Minibinder variants against a nucleotidyltransferase substrate binding protein like protein

The binder covers a mostly helical surface of its target, the nucleotidyltransferase substrate binding protein like protein. Tryptophan, tyrosine, leucine and valine side chains lie exposed there, bordered by polar residues and loops.

Target sequence: MRDDSLRFQDIQSAIENIEKYSKCTRQEFMQNELLQVWVVHHLQMIGKAARGISSESRERLSSIPWPKIIGLRNILVHHYFSIDPEEIWRVLEMDIPKLKADLEKITASTNGKDK

Starting minibinder, 94 residues: GPDEVLEEVEALEPEELREMAYEGTIPAIQAMIEELFASGEGAFEIMEEIVEKTDSPHKKKMFEVLKKIRNTPGLTFKEKVLKFILYLMKLQKQ

Backbone model:
């Protein structure tokens, strides 16, 4: 059934894009609504891709906080002020690097891939 | 306002447009524009999503401006992207 590997690639691509779009200071980010909206767009892509990952893969990767990650797709579904820019910056600063590291562990461990 | 910003953007020559919308911006904005360039016609759907997520009293006008720019004869695809992004950046600062 699953294109789980495709969903993981989507998440990895969105993280890489977010890293490009957050090459700015916190002050520059707080002063730039267009960047804030652009980053939220990619955060929602992460949540959408994560929702598509099978329960089997999620259980195998239980160290990833899947409900939090899937919840990213809802940030702006109903309200344009559902999360303020400081909360977005905290997601960029704290959550995205952790998710990236967890996904890299998956790539390293799941396929017999050498270091 | 929205109409005055559009007039300013529409009056720009290609070199001025590139400087103001791209070369004179921070690297994060440049990366955003490069992704839009790479998206081809899908860029217009992405820019619509950006407008939908923007908290602005001018949202309906932003959609109208996007449609106008998209349908303007004589503009290249990249010029359309740059004009709309610059429009949004200038309108945000008002």
């Amino acid at each position: 059934m699953r294109d789980d590997s495709l969903r993981f690639q989507d998440i990895q691509s969105a993280i890489e894009n977010i890293e490009k779009y957050s090459k700015c200071t916190r002050q520059e980010f707080m002063q730039n609504e267009l960047l804030q909206v652009w980053v939220v767009h990619h955060l929602q892509m992460i949540g959408k891709a994560a929702r598509g990952i099978s329960s089997e893969s999620r259980e195998r990767l239980s160290s990833i906080p899947w409900p939090k990650i899937i919840g990213l797709r809802n940030i702006l579904v109903h309200h344009y002020f559902s999360i303020d820019p400081e909360e977005i910056w905290r997601v960029l600063e704290m959550d995205i690097p952790k998710l990236k590291a967890d996904l890299e562990k998956i790539t390293a461990s799941t396929n017999g891939k050498d270091k | 306002g929205p109409d005055e910003v559009l007039e300013e953007v529409e009056a720009l020559e290609p070199e001025e447009l590139r400087e103001m919308a791209y070369e004179g911006t921070i690297p994060a904005i440049q990366a955003m524009i490069e992704e839009l360039f790479a998206s081809g016609e899908g860029a217009f759907e992405i820019m619509e999503e950006i407008v939908e997520k923007t908290d602005s009293p001018h949202k309906k006008k932003m959609f109208e401006v996007l449609k106008k720019i998209r349908n303007t004869p004589g503009l290249t695809f990249k010029e359309k992207v740059l004009k709309f992004i610059l429009y949004l950046m200038k309108l945000q600062k008002q």

None of these binders has been made or assayed, so every structure and binding outcome is a prediction. Each mutant is built from and compared with the reference, the best design so far. Mutations are always in the binder, and target residues are marked as such.

L36→R replaces a helix 3 leucine that rests on target W38. The mutant is far inferior by the score. It has no reliably predicted binding position, probably because a long, charged side chain fits poorly into the nonpolar packing around the tryptophan.

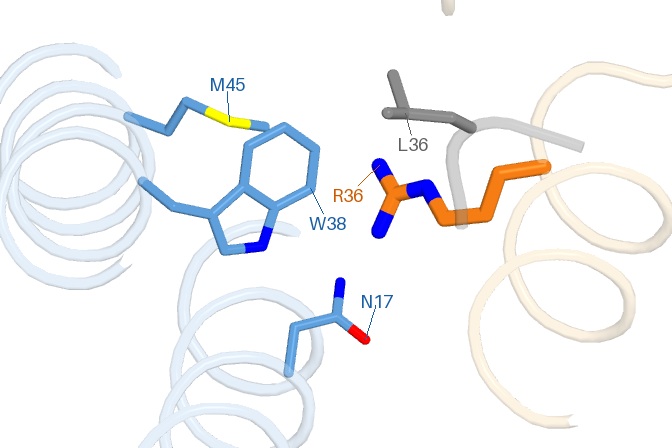
L36→R overlaid on the reference pose near target W38 and M45, with the old side chain gray, the new one orange and target residues blue. Throughout, dashed lines are the polar contacts of just the one model drawn; only those that persist from model to model count as bonds in the text.

A31→S + E35→D alters two helix 3 residues: A31 lies against target K20 and Y21, while E35 touches target W38 and hydrogen-bonds to target Y21 and H42. By the score, the pair is inferior. Its placement is uncertain; aspartate may fall short of glutamate's partners, or serine may suit the tyrosine ring less well.

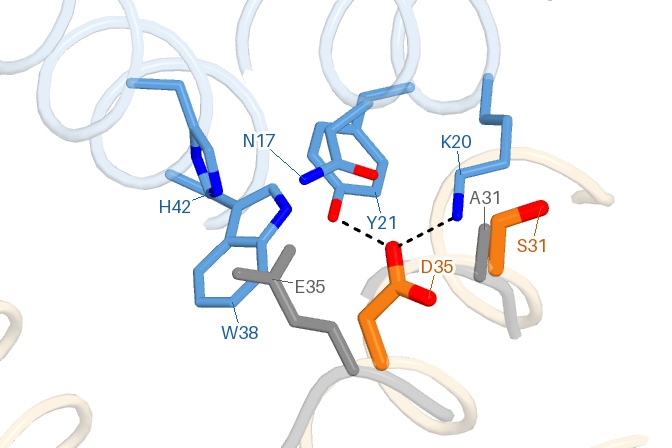
A31→S + E35→D beside target K20, Y21, W38 and H42.

M32→F changes the helix 3 methionine lying across target L34 and W38. This mutant is far inferior by the score, and no dependable complex emerges. Both residues are hydrophobic, so the likely problem is shape: a rigid ring cannot bend as methionine does.

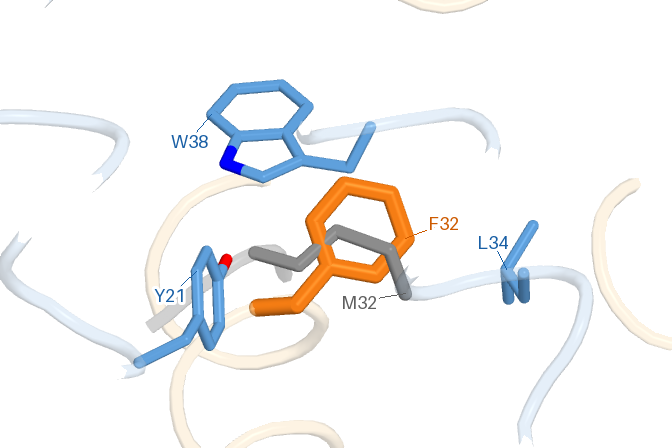
M32→F with target Y21, L34 and W38.

I26→Y + I29→S + I50→Y + I85→M exchanges four isoleucines. I26 contacts target E28, I29 target L35, and I50 target V37 and W38, while I85 grazes target L34. The combination is far inferior by the score. Its contacts are unresolved, but crowding at 50 and lost packing at 29 are plausible causes.

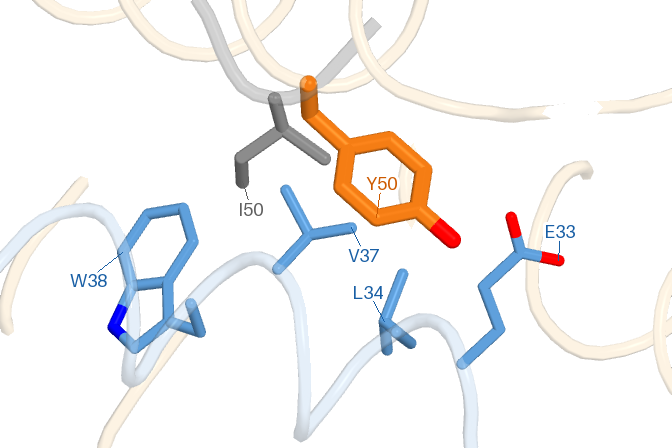
I50→Y among target E33, L34, V37 and W38.

In helix 4, E49→M + I50→R replaces a hydrogen-bond partner of target H41 and the isoleucine on target V37 and W38. The result is far inferior by the score, with no settled binding mode. Burying a charge at 50 could be costly, though that mutation is not tested alone.

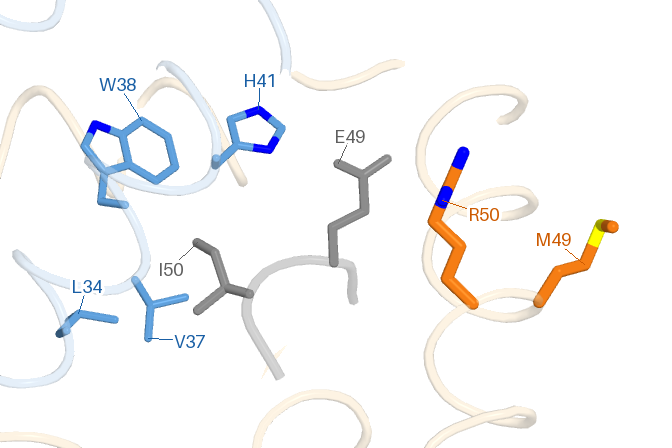
E49→M + I50→R overlaid on the reference pose near target V37, W38 and H41.

E49→A + T54→R changes the same partner of target H41, plus a loop threonine that brushes target E33 and V37. The mutant is about level by the score, so the starting design remains the reference. R54 packs against both residues and forms a salt bridge with target E33, while A49 has no stable contact. Binder E35 loses its packing on target Y21, and binder Q92 rearranges its contacts. Gains and losses may cancel.

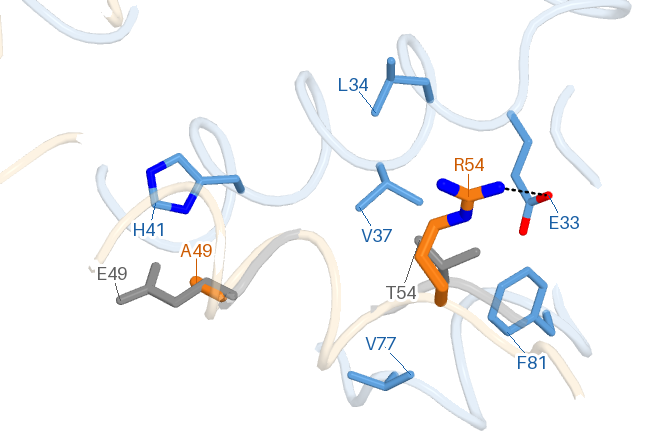
E49→A + T54→R with target E33, V37 and H41.

A31→L + I46→A enlarges the residue facing target K20 and Y21 and shrinks a helix 4 residue on target W38. By the score, it is far inferior. The binder cannot be placed with confidence; leucine may lack room, alanine may leave a gap beside the tryptophan, or both.

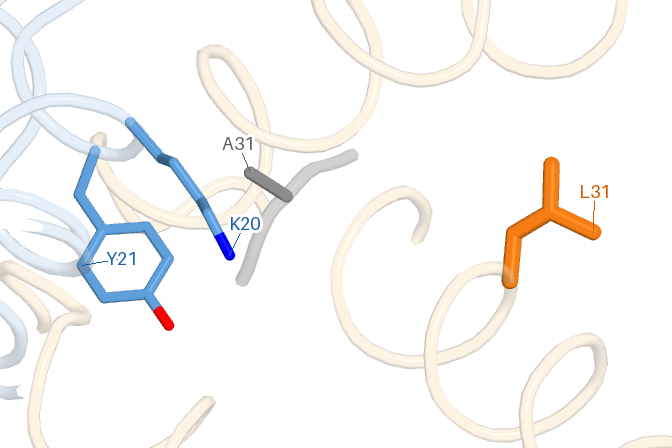
A31→L overlaid on the reference pose beside target K20 and Y21.

A31→E + M32→F + E52→M + D55→G revisits the contacts with target K20, Y21, L34 and W38. It also replaces E52, which touches target Y80, and D55, which meets target E33 and F81. The mutant is inferior by the score. Without a trustworthy pose, contacts cannot explain why the drop is smaller than for M32→F alone.

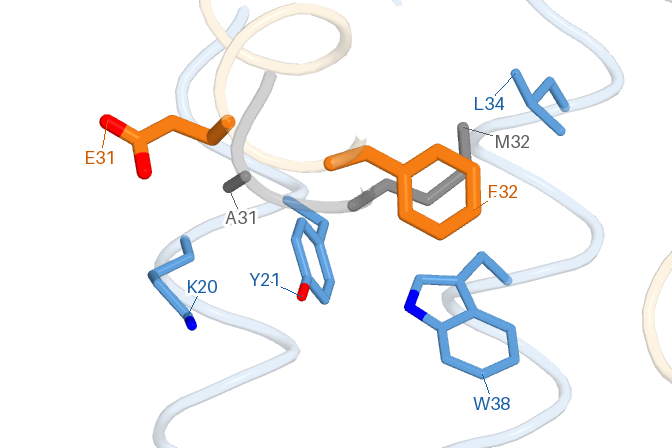
A31→E + M32→F near target K20, Y21, L34 and W38.

K53→G removes a helix 4 side chain that lies along target V37, H41, L76 and Y80 and hydrogen-bonds to target Q44. It is inferior by the score, and its docking is uncertain. Glycine offers no side-chain interactions and may also loosen the end of the helix.

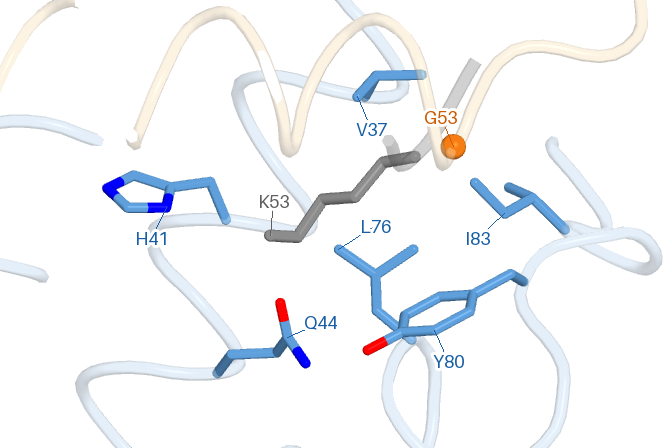
K53→G with target V37, H41, Q44 and Y80.

K53→E + D55→N reverses that lysine's charge and neutralizes the loop aspartate, which leans on target F81 and makes a backbone hydrogen bond to target E33. The pair is superior by the score and becomes the reference. E53 keeps only the hydrogen bond to target Q44, and N55 just skims target E33 and S82. These sparser contacts do not explain the gain, although the new charge distribution may suit nearby target R73 and E33.

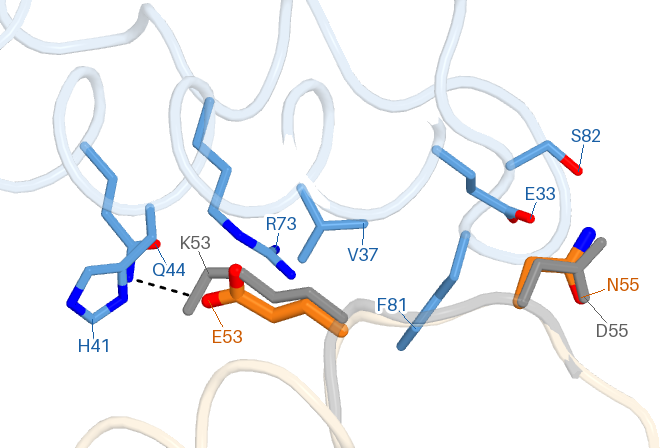
K53→E + D55→N near target E33, Q44, R73 and F81.

E49→S + E53→K + N55→H + Q92→S affects contacts with target H41 at 49, target Q44 at 53, and target E33 and S82 at 55. Q92, in helix 6, hydrogen-bonds to the backbone of target E33 and L34. This set is far inferior by the score and yields no credible complex. Serine at 92 is probably too short to reach that backbone, but the other mutations may contribute.

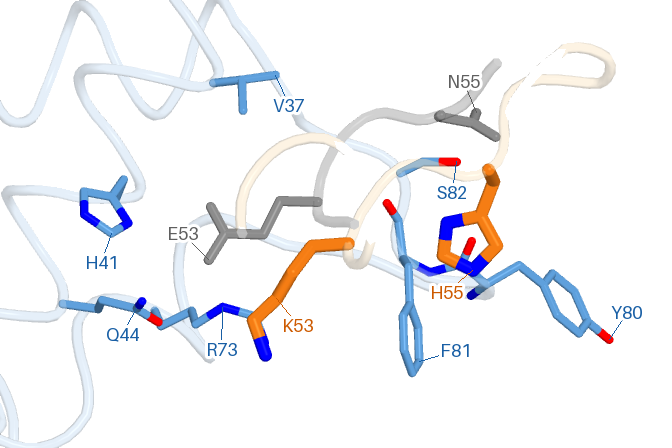
E53→K + N55→H overlaid on the reference pose near target Q44, R73 and F81.

M89→L replaces a helix 6 methionine in marginal contact with target L34. Superior by the score, this mutant is the new reference. L89 now packs against target L34, while binder Q92 trades packing on target E33 for a hydrogen bond to target N32. The branched, less flexible leucine probably fits this spot more snugly.

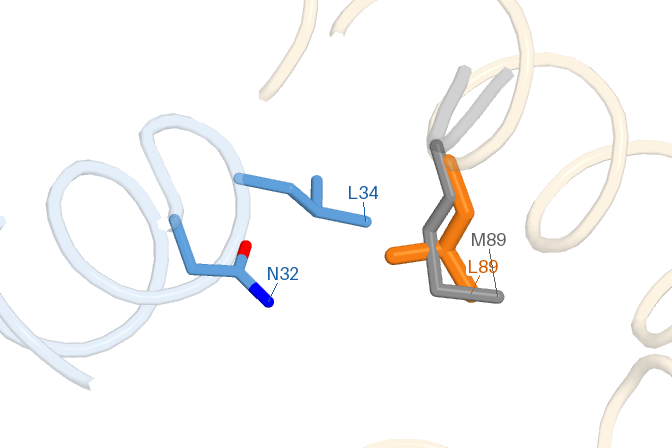
M89→L beside target N32 and L34.

I29→Q + L36→V changes the helix 3 residues covering target L35 and W38, respectively. The mutant is far inferior by the score. No firm pose is predicted; added polarity at 29 and a shorter, less helix-friendly residue at 36 could each disturb the hydrophobic face.

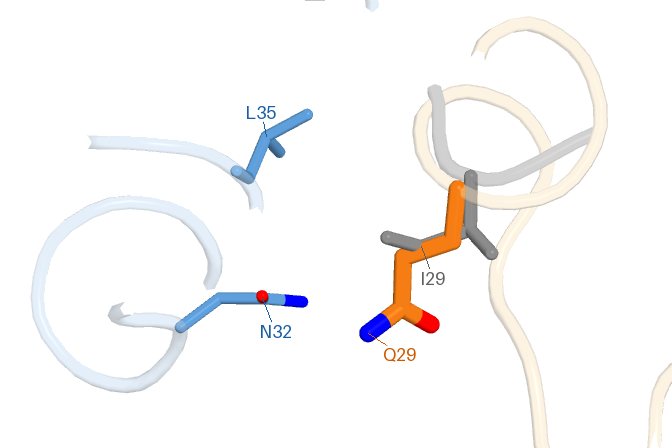
I29→Q with target N32 and L35.

In M20→L + I26→P + E53→L + T54→M, the original M20 has no regular target partner and I26 rests on target E28. E53 hydrogen-bonds to target H41 in this reference, and T54 lightly touches target E33 and V37. By the score, the mutant is inferior. L53 packs against target V37 and V40, and M54 against target E33 and V37, but P26 only grazes target N32. Losing the original contacts at 26 or 53 may outweigh the added packing.

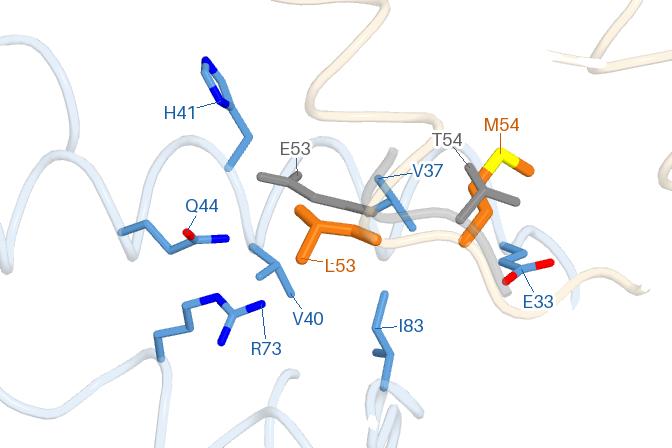
E53→L + T54→M near target E33, V37, V40 and H41.

E35→A + I50→E + E53→I + L89→K replaces residues touching target W38 from 35, target V37, W38 and H41 from 50, target H41 from 53, and target L34 from 89. It proves far inferior by the score, with its position on the target undetermined. Charges at the hydrophobic positions 50 and 89 are likely liabilities.

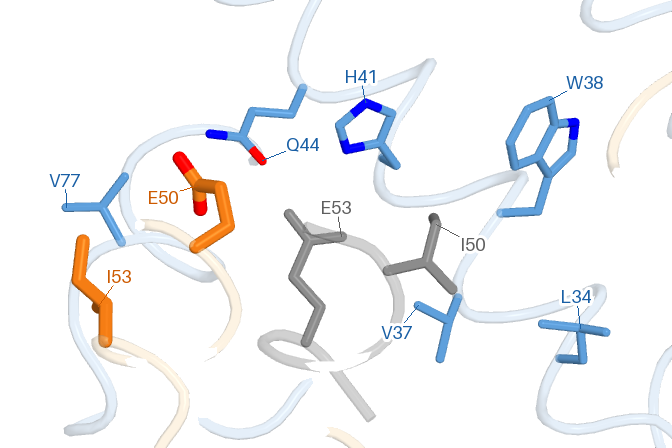
I50→E + E53→I overlaid on the reference pose near target V37, W38 and H41.

E13→S + T54→M + N55→Y + F84→Q changes two residues without lasting target contacts, E13 and F84, and two in the loop after helix 4. T54 brushes target E33 and V37, and N55 makes a backbone hydrogen bond to target E33. The mutant is superior by the score and becomes the reference. M54 spans target E33, L34 and V37, while Y55 retains the backbone bond and lies against target F81. S13 and Q84 stay off the interface. The added loop packing plausibly helps, though no mutation is isolated and T54→M also occurs in an inferior mutant.

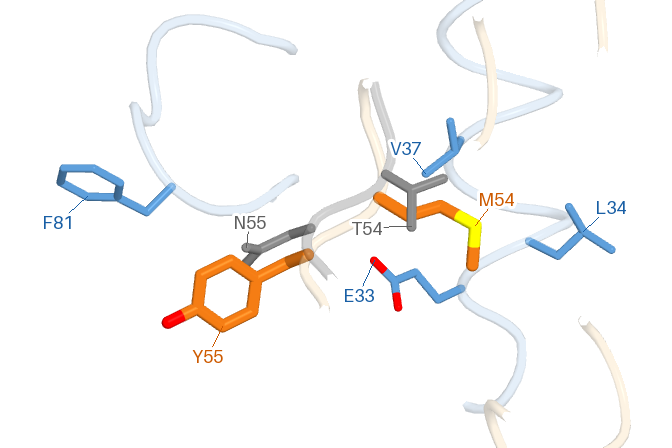
T54→M + N55→Y with target E33, L34, V37 and F81.

The best design overall carries E13→S + K53→E + T54→M + D55→Y + F84→Q + M89→L relative to the start. It is far superior to the start by the score, and its interface is confidently predicted.

Final sequence: GPDEVLEEVEALSPEELREMAYEGTIPAIQAMIEELFASGEGAFEIMEEIVEEMYSPHKKKMFEVLKKIRNTPGLTFKEKVLKQILYLLKLQKQ

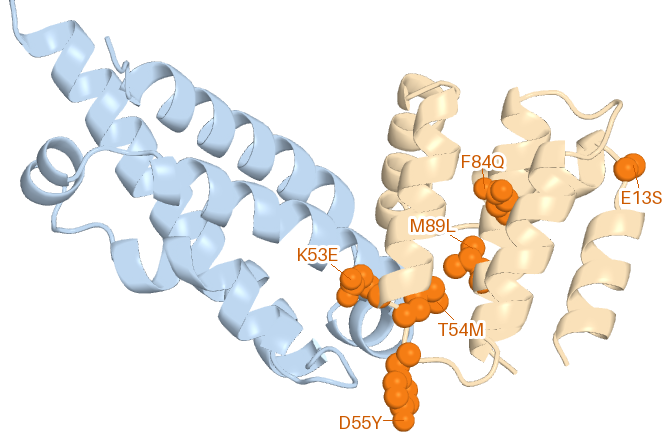
The whole final complex, with the target pale blue, the binder pale orange and side chains that differ from the start as orange spheres.

The predictions favor a closely fitted hydrophobic face over target L34, L35, V37 and W38. The binder supplies it with flexible M32 and aliphatic I29, L36, I46 and I50, while small A28 and A31 sit against target Y21 and I26 meets target E28. In helix 6, I85, L88 and L89 gather on target L34, with leucine preferred to methionine at 89, and Q92 offers an amide long enough to reach the target backbone. At the rim, the favored combination is glutamate at 53, methionine at 54 and tyrosine at 55 facing target F81, although each is supported only alongside other mutations.

The clearest things to avoid, for predicted binding, are arginine at 36, phenylalanine at 32 and glycine at 53. Combined mutants also argue against charge or aromatic bulk at 50, polar residues at 29, replacing alanine at 31, and shortening 35, 46 or 92. Extra contacts alone do not ensure a better prediction.